Q: How does this 63-residue minibinder sit on its target, a TY-Chap N-terminal domain-containing protein from Intrasporangiaceae?

Target: MTYAVELPARGPEDWAAWSASLAARIRSLGPEEDVLVSIPGVTRPHMLRQSRIFGLIPASMEDTSPWVRIRRDEEHAVAELIGSENFGGDYLLATEDEDRIDALGWRRPGNDPIEARIWSRWFPDDVPASAYLSLSDARAAADLVTRTLREVFVLTD

Starting design: MRLEIRYNPETNAAEFLFFNDGDGPDSPFYKKEVDLDGITEEEFARKFEFAYRRFLYLKRKAQ

Predicted complex (target, then binder):
């Protein structure tokens, strides 16, 4: 079950209220449920496939919008952010934006070929302190997502 | 890395055991148990993916 949330291109009117609503949603998620936050009014071009086989298979392109997915099990939440084209992800990011995402606490994918080409961050970051995802962990996840969307992805004046 | 999936018939649960190179057969780096009662194929696949991504995360963090 995926709960889809679409943000306006310039974000919600009240980021604090939006973040609190997201924290409550994360806390209420079942183990097989997730939230997908997207900003459809923000797009960048992305190459789906390079030209191959002596040009017989032409390159293809599409517009891509930024997204964050939050998933959980009983004890953890994981936030997953659309990855940078610079490490094989789907979204065109300048180096300065990547540095900001790193500074916010997101982690790049490893070298394992089955890892999604995304940024990720787990809550809690270490072994769980309890059998259930804590309210503070849900708030921390919502806070990371909120700051990231606000600072890196929404349109500004 | 080595993965084993074991079944516990007494609890009707799957055990996903993830090993780093050099770990002994009784000393997985990360283990996740999944109750199979009423589970669909889609739910099982999602639980496995979640466990495997958790393993990769913990492995990178330990390095």
């Amino acid at each position: 079950m995926t709960y889809a949330v679409e943000l306006p291109a310039r974000g919600p009117e009240d980021w604090a209220a939006w973040s609190a609503s997201l924290a409550a949603r994360i806390r209420s998620l079942g183990p097989e449920e997730d939230v997908l936050v997207s900003i459809p009014g923000v797009t960048r071009p992305h190459m789906l496939r390079q030209s191959r086989i002596f040009g017989l298979i032409p390159a293809s392109m599409e517009d891509t919008s930024p997204w964050v997915r939050i998933r959980r099990d009983e004890e953890h939440a994981v936030a997953e952010l659309i990855g940078s084209e610079n490490f094989g992800g789907d979204y065109l990011l300048a180096t300065e934006d990547e540095d900001r995402i790193d500074a916010l606490g997101w982690r790049r994918p490893g070298n394992d070929p089955i890892e999604a080409r995304i940024w990720s961050r787990w809550f809690p970051d270490d072994v769980p302190a309890s059998a259930y995802l804590s309210l503070s962990d849900a708030r921390a996840a919502a806070d990371l997502v909120t700051r990231t969307l606000r600072e890196v992805f929404v349109l500004t004046d | 890395m080595r993965l084993e999936i074991r079944y516990n018939p007494e609890t009707n649960a799957a055990e996903f055991l993830f090993f780093n190179d050099g770990d002994g057969p009784d000393s997985p780096f990360y283990k996740k148990e999944v109750d199979l009662d009423g589970i669909t194929e889609e739910e099982f696949a999602r639980k496995f993916e979640f466990a495997y991504r958790r393993f990769l995360y913990l492995k990178r963090k330990a390095q």

A: It has no reliably predicted placement. All structures and binding effects here are computed, not measured. Each candidate is compared with the parent, the best design so far.

Q: Binder Tyr57, in the helix, therefore has no dependable contacts. Does Y57H make this a weaker binder?

A: No, a stronger one is predicted, and it becomes the parent. His57 rests against target Trp122 and Asp125, hydrogen bonding to the aspartate's side chain and backbone. Its compact ring probably places polar atoms where the longer tyrosine cannot.

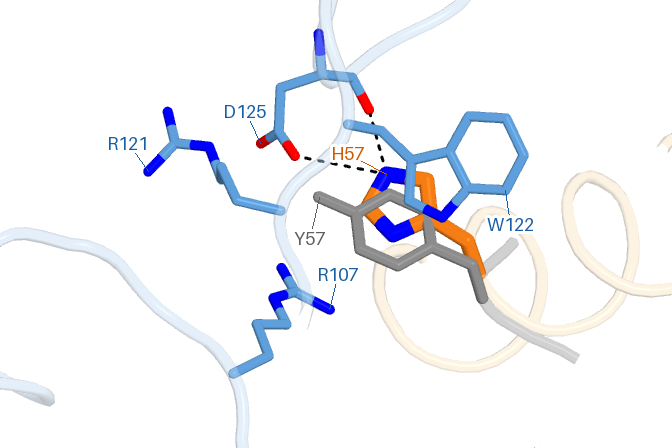
Y57H is shown with the old side chain gray, the new one orange, and target Arg107, Arg121, Trp122 and Asp125 blue. Here and below, any dashes link polar atoms that lie close in one sampled model; some don't hold up in repeat predictions, and the text doesn't count them.

Q: Binder Asp35, in the third strand, has no lasting target contact. Would D35P leave binding unaffected?

A: Yes, essentially, in the prediction, so the parent stays. Proline makes no lasting contact either, which may explain the tolerance.

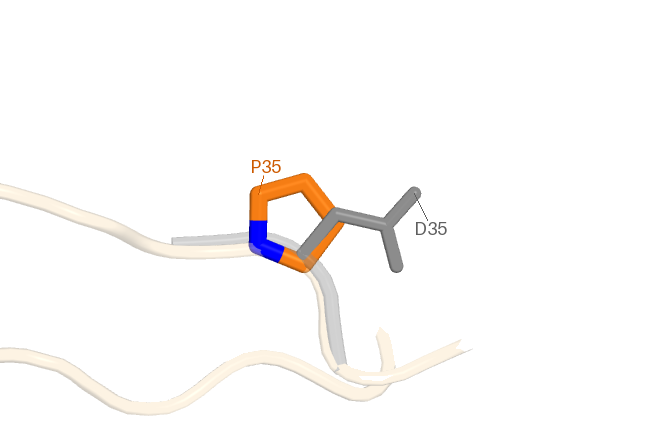
D35P is shown with no target residue close enough to draw.

Q: Binder Arg54, in the helix, lies against target His76 and Trp122 and hydrogen bonds to His76 and the backbones of Pro124 and Asp126. How does R54D affect the bound state?

A: The modelled bound state is greatly destabilised, with no reliable placement left. Aspartate probably cannot span those partners, and it brings negative charge to an acidic neighbourhood.

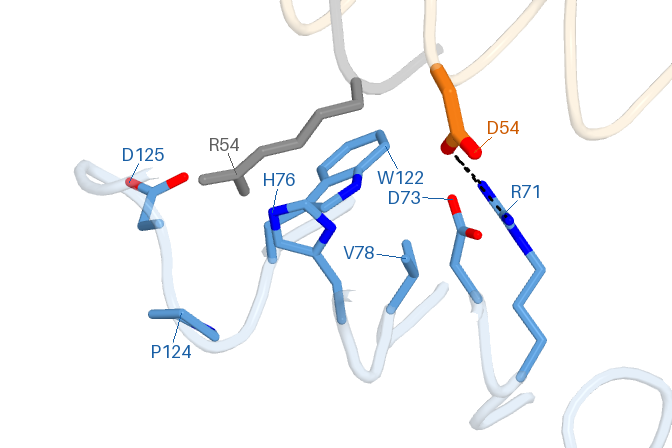
R54D is shown near target Asp73, His76, Trp122 and Pro124.

Q: Binder Phe50, also helical, nestles among target Arg71, Arg72, Asp73, His76, Val78 and Trp122. What does F50H do to the favourability of binding?

A: It is predicted to go down. The binder loses its defined pose, perhaps because a smaller, more polar ring fills this pocket poorly.

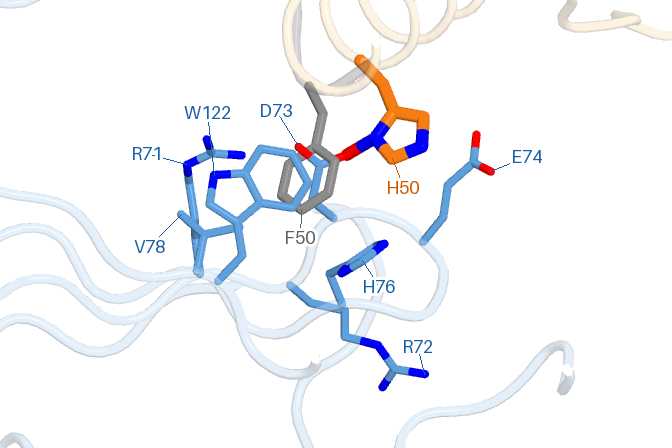
F50H is shown among target Arg71, His76, Val78 and Trp122.

Q: Does F50V, replacing that same ring, leave binding better or worse than the parent's?

A: Much worse, by prediction. No convincing pose emerges; valine is greasy, but probably too short, and its branching suits helices poorly.

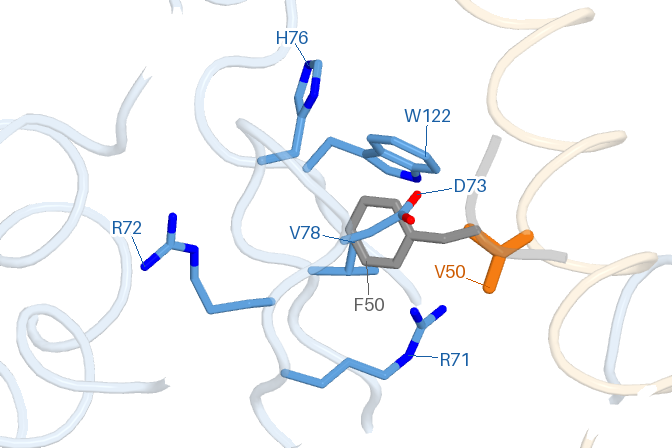
F50V is shown among target Arg71, His76, Val78 and Trp122.

Q: Does F50Y improve binding in that pocket, or is it a liability?

A: It is a predicted liability, and the placement becomes uncertain. The ring survives, so the added hydroxyl may be crowded or costly to bury.

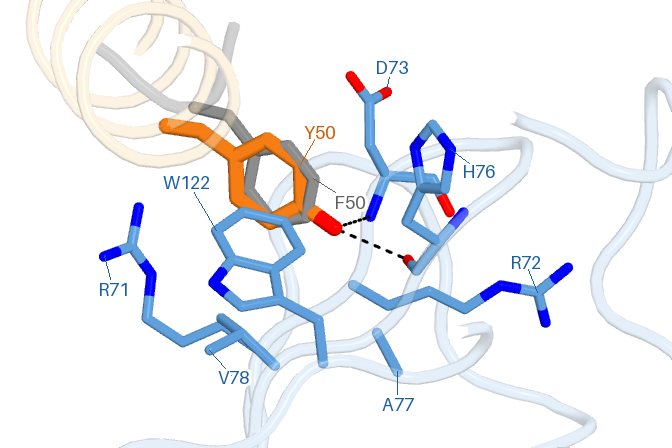
F50Y is shown among target His76, Ala77, Val78 and Trp122.

Q: Binder His57 touches target Trp122 and hydrogen bonds to Asp125. Does H57I make a weaker binder?

A: Yes, weaker binding is expected, so histidine stays. The candidate has no settled pose. Isoleucine's side chain cannot hydrogen bond, suggesting that packing alone is insufficient here.

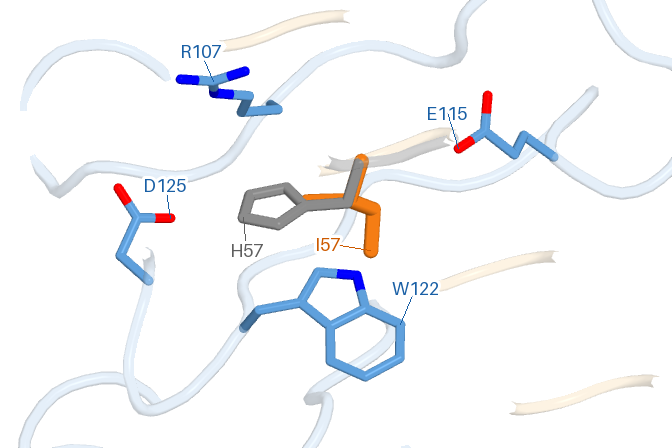
H57I is laid onto the earlier design's pose beside target Arg107, Glu115, Trp122 and Asp125.

Q: Binder Tyr52, in the helix, hydrogen bonds to target Asp112 and leans on it and Ile114. Is it true that Y52R leaves binding unaffected?

A: Yes, predicted binding is about equal, and the parent stays. Arg52 forms a salt bridge with target Asp112, while binder Arg53 and Lys61 gain bridges to target Glu115 and Asp126, respectively. These may offset packing lost at target Ile114 and Glu115.

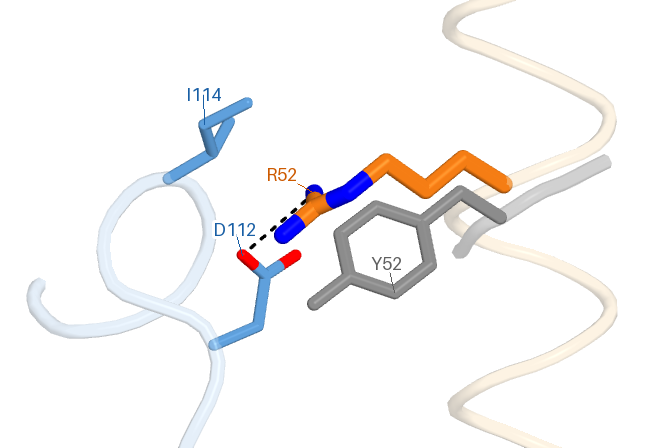
Y52R is shown beside target Asp112 and Ile114.

Q: Binder Glu43, in the helix, touches the like-charged target Glu32. How would you characterise the impact of E43H on the bound state?

A: The computed bound state is about as stable, so glutamate stays. His43 touches target Pro31 and Glu32 without the repulsion, which apparently costs little.

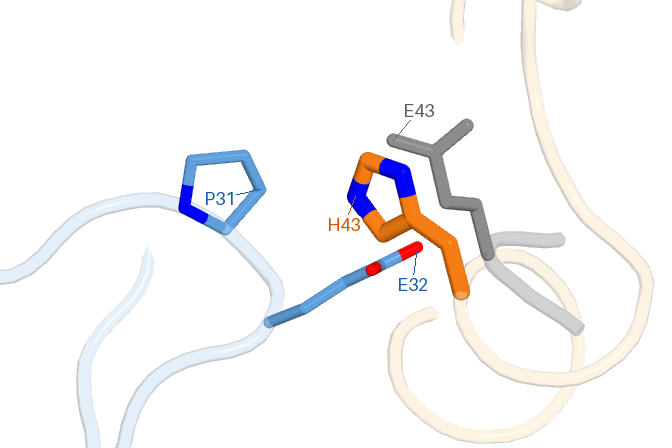
E43H is shown beside target Pro31 and Glu32.

Q: Binder Lys47, a helical turn along, forms a salt bridge with target Glu74. How does K47R affect the favourability of binding?

A: It rises sharply in the prediction, making this the parent. Arg47 keeps the bridge and also meets target Pro31, while binder Lys32 gains contact with target Asp73. Arginine's broad, flat tip probably lets it pack and pair charges at once.

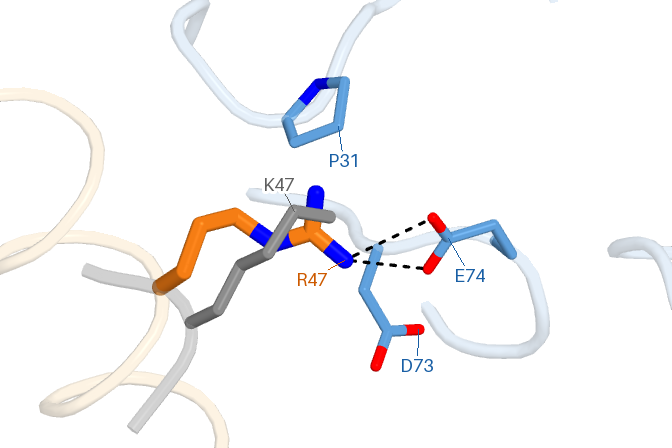
K47R is shown beside target Pro31, Asp73 and Glu74.

Q: Binder Phe18, in the second strand, has no persistent target contact. Is binding better or worse with F18Y?

A: Better, as modelled, and the substitution is carried forward. Tyr18 has no persistent contact either, but binder Phe29 and Tyr30 now reach target Val127, and Tyr30 hydrogen bonds to target Glu75. Some contacts disappear, including binder Arg46's bridge to target Asp34. The benefit seems indirect, and its cause is unclear.

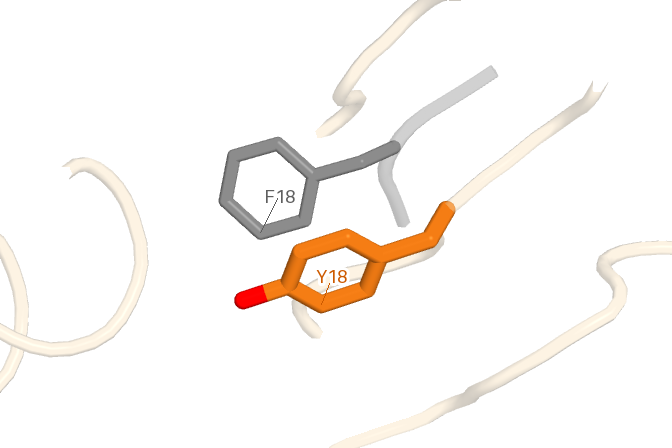
F18Y is shown with the old binder laid onto the new pose and no target residue close enough to draw.

Q: Binder Tyr52 still hydrogen bonds to target Asp112 and touches Ile114. Is Y52I an improvement or a liability?

A: A large predicted liability. Ile52 only grazes target Ile114, and binder Tyr30 and Lys32 lose contacts. Since tyrosine and arginine both serve, a long side chain with a polar tip for target Asp112 seems to matter.

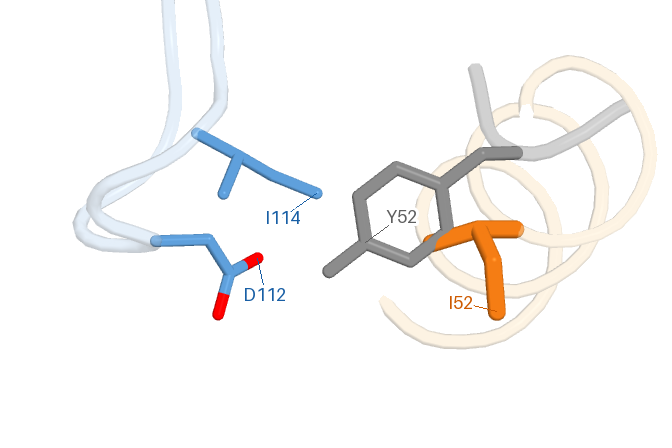
Y52I is shown beside target Asp112 and Ile114.

Q: In this parent, binder Phe50 contacts target Arg71, Arg72, Asp73, His76 and Trp122. Does F50W weaken binding?

A: Yes, according to the prediction. Trp50 keeps most partners but trades target His76 for Val78, and binder Lys32, Glu43 and Arg47 lose packing. The larger ring may nudge the binder out of position.

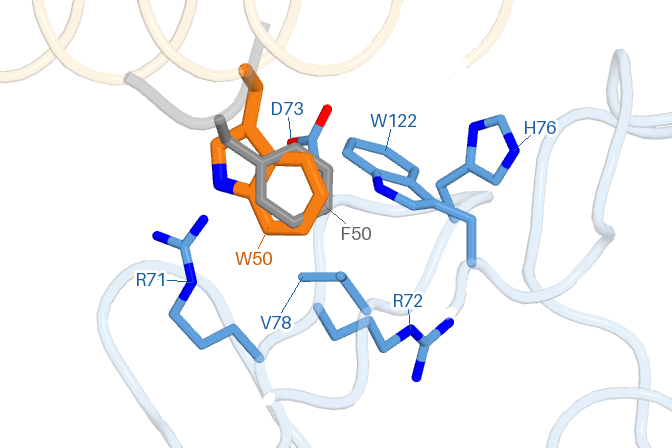
F50W is shown among target Arg71, His76, Val78 and Trp122.

Q: Binder Arg46, in the helix, forms a salt bridge with target Glu32 and a backbone hydrogen bond with the like-charged target Arg71. Would R46D leave binding unaffected?

A: Yes, little change is expected, and the parent stays. Asp46 sits near the negative target Glu32, and binder Arg47 loses target Pro31. Relief of repulsion from target Arg71 might compensate, though the contacts do not settle it.

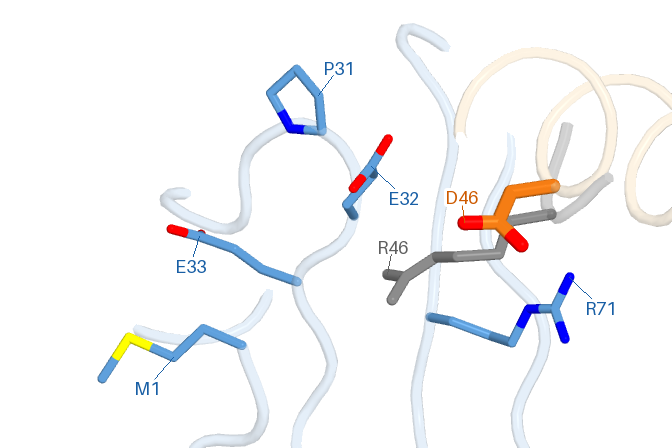
R46D is shown near target Pro31, Glu32, Glu33 and Arg71.

Q: Binder Tyr30, in the third strand, hydrogen bonds to target Glu75 and rests on Val127 and Pro128. What does Y30L do to the bound state?

A: It is predicted to destabilise it. Leu30 merely brushes target Glu75 and Pro128, probably because it lacks both the hydroxyl and the ring's reach.

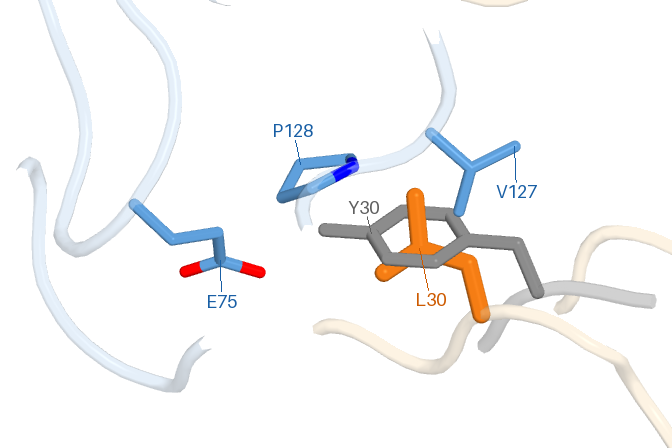
Y30L is shown beside target Glu75, Val127 and Pro128.

Q: Binder Leu58, in the helix, lies against target Asp126 and Val127. How does the favourability of binding respond to L58F?

A: It is essentially unaffected in the prediction, so leucine stays. Phe58 keeps target Val127 and exchanges Asp126 for His76, apparently an even trade.

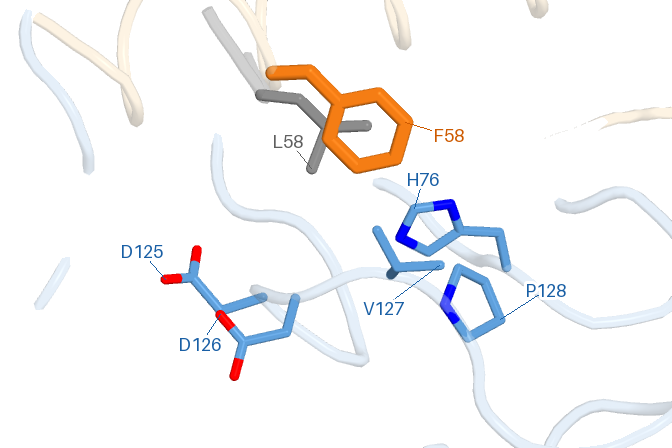
L58F is shown near target His76, Asp126 and Val127.

Q: Binder Lys61, near the helix's end, touches target Asp125 and Asp126, forming a salt bridge with Asp125. Is binding better or worse with K61R?

A: Neither; modelled binding looks about equal, and lysine stays. Arg61 keeps those contacts and adds a hydrogen bond to the backbone of target Asp125. The shared positive charge probably matters more.

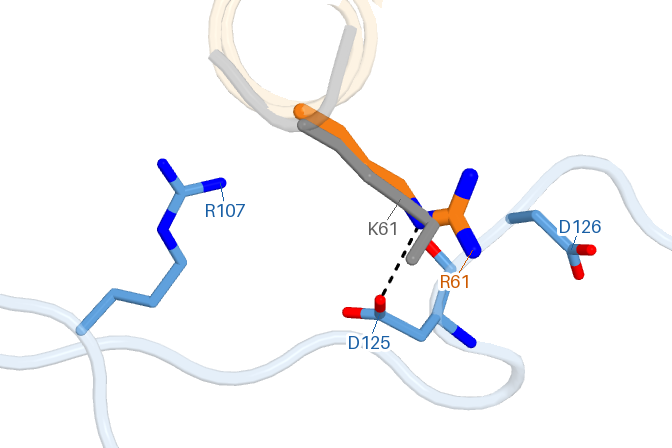
K61R is shown beside target Arg107, Asp125 and Asp126.

Q: Returning to binder Phe50, in its pocket by target His76 and Trp122, does F50N help or is it a liability?

A: It is a severe predicted liability. Asn50 scarcely reaches target Arg71 and Asp73. A small polar side chain presumably leaves the pocket unfilled.

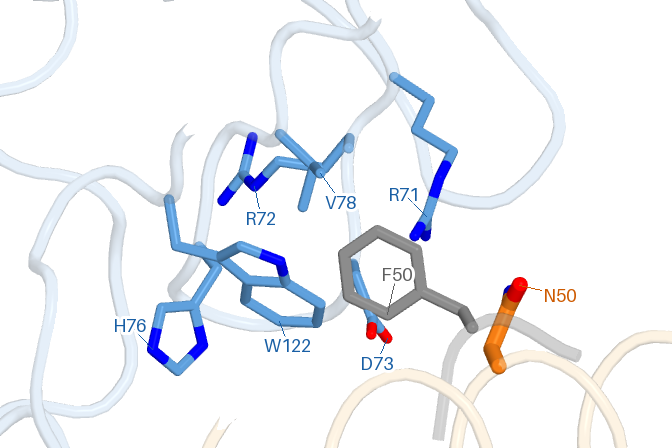
F50N is shown among target Arg71, Asp73, His76 and Trp122.

Q: Binder Arg54 now forms a salt bridge with target Asp73, while still hydrogen bonding to His76 and touching Trp122. Does R54D make this parent a weaker binder?

A: Yes, far weaker by prediction. Asp54 retains the hydrogen bond to target His76 and contact with Trp122, but loses the bridge and sits near target Glu75. Charge reversal and shorter reach are again the likely causes.

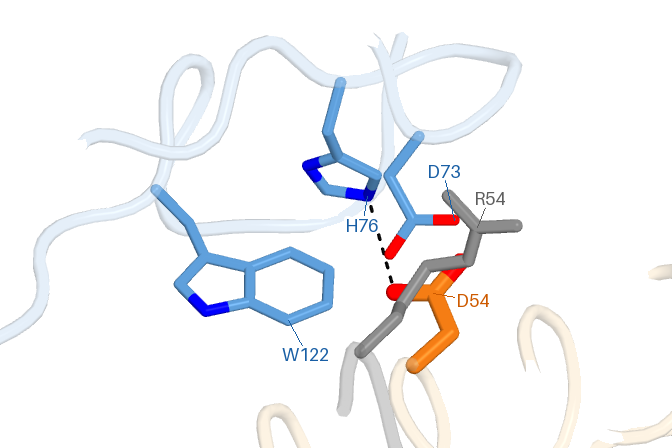
R54D is shown beside target Asp73, His76 and Trp122.

Q: Which design comes out best overall?

A: The one carrying Y57H, K47R and F18Y. It is predicted to bind far better than the start, with a confidently modelled interface.

Final design: MRLEIRYNPETNAAEFLYFNDGDGPDSPFYKKEVDLDGITEEEFARRFEFAYRRFLHLKRKAQ

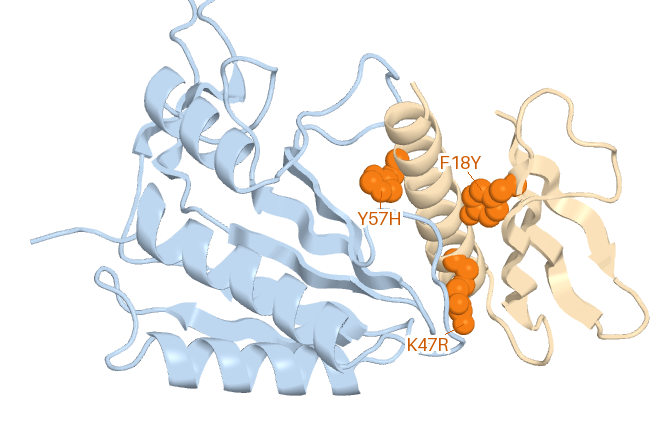
The whole final complex is shown with the target pale blue, the binder pale orange, and side chains that differ from the start as orange spheres.

Q: What does this target want from a binder?

A: The predictions favour a positively charged helix lying across a largely acidic surface around target His76 and Trp122. Binder position 50 prefers phenylalanine to every smaller, larger or more polar replacement tried. Beside it, they favour binder Arg47 for target Pro31 and Glu74, binder Arg54 for target Asp73 and His76, and the compact, polar binder His57 for target Asp125.

Further out, they favour tyrosine or arginine at binder position 52 to reach target Asp112, and binder Tyr30 to span target Glu75 and Val127. Binder Tyr18 appears to help indirectly. Binder positions 35, 43, 46, 58 and 61 tolerate the substitutions tried, so an extra contact or a better charge match need not improve predicted binding. The changes to avoid in the binder are replacing Phe50, putting aspartate at 54, and swapping the hydrogen-bonding side chains at 30, 52 or 57 for purely aliphatic ones.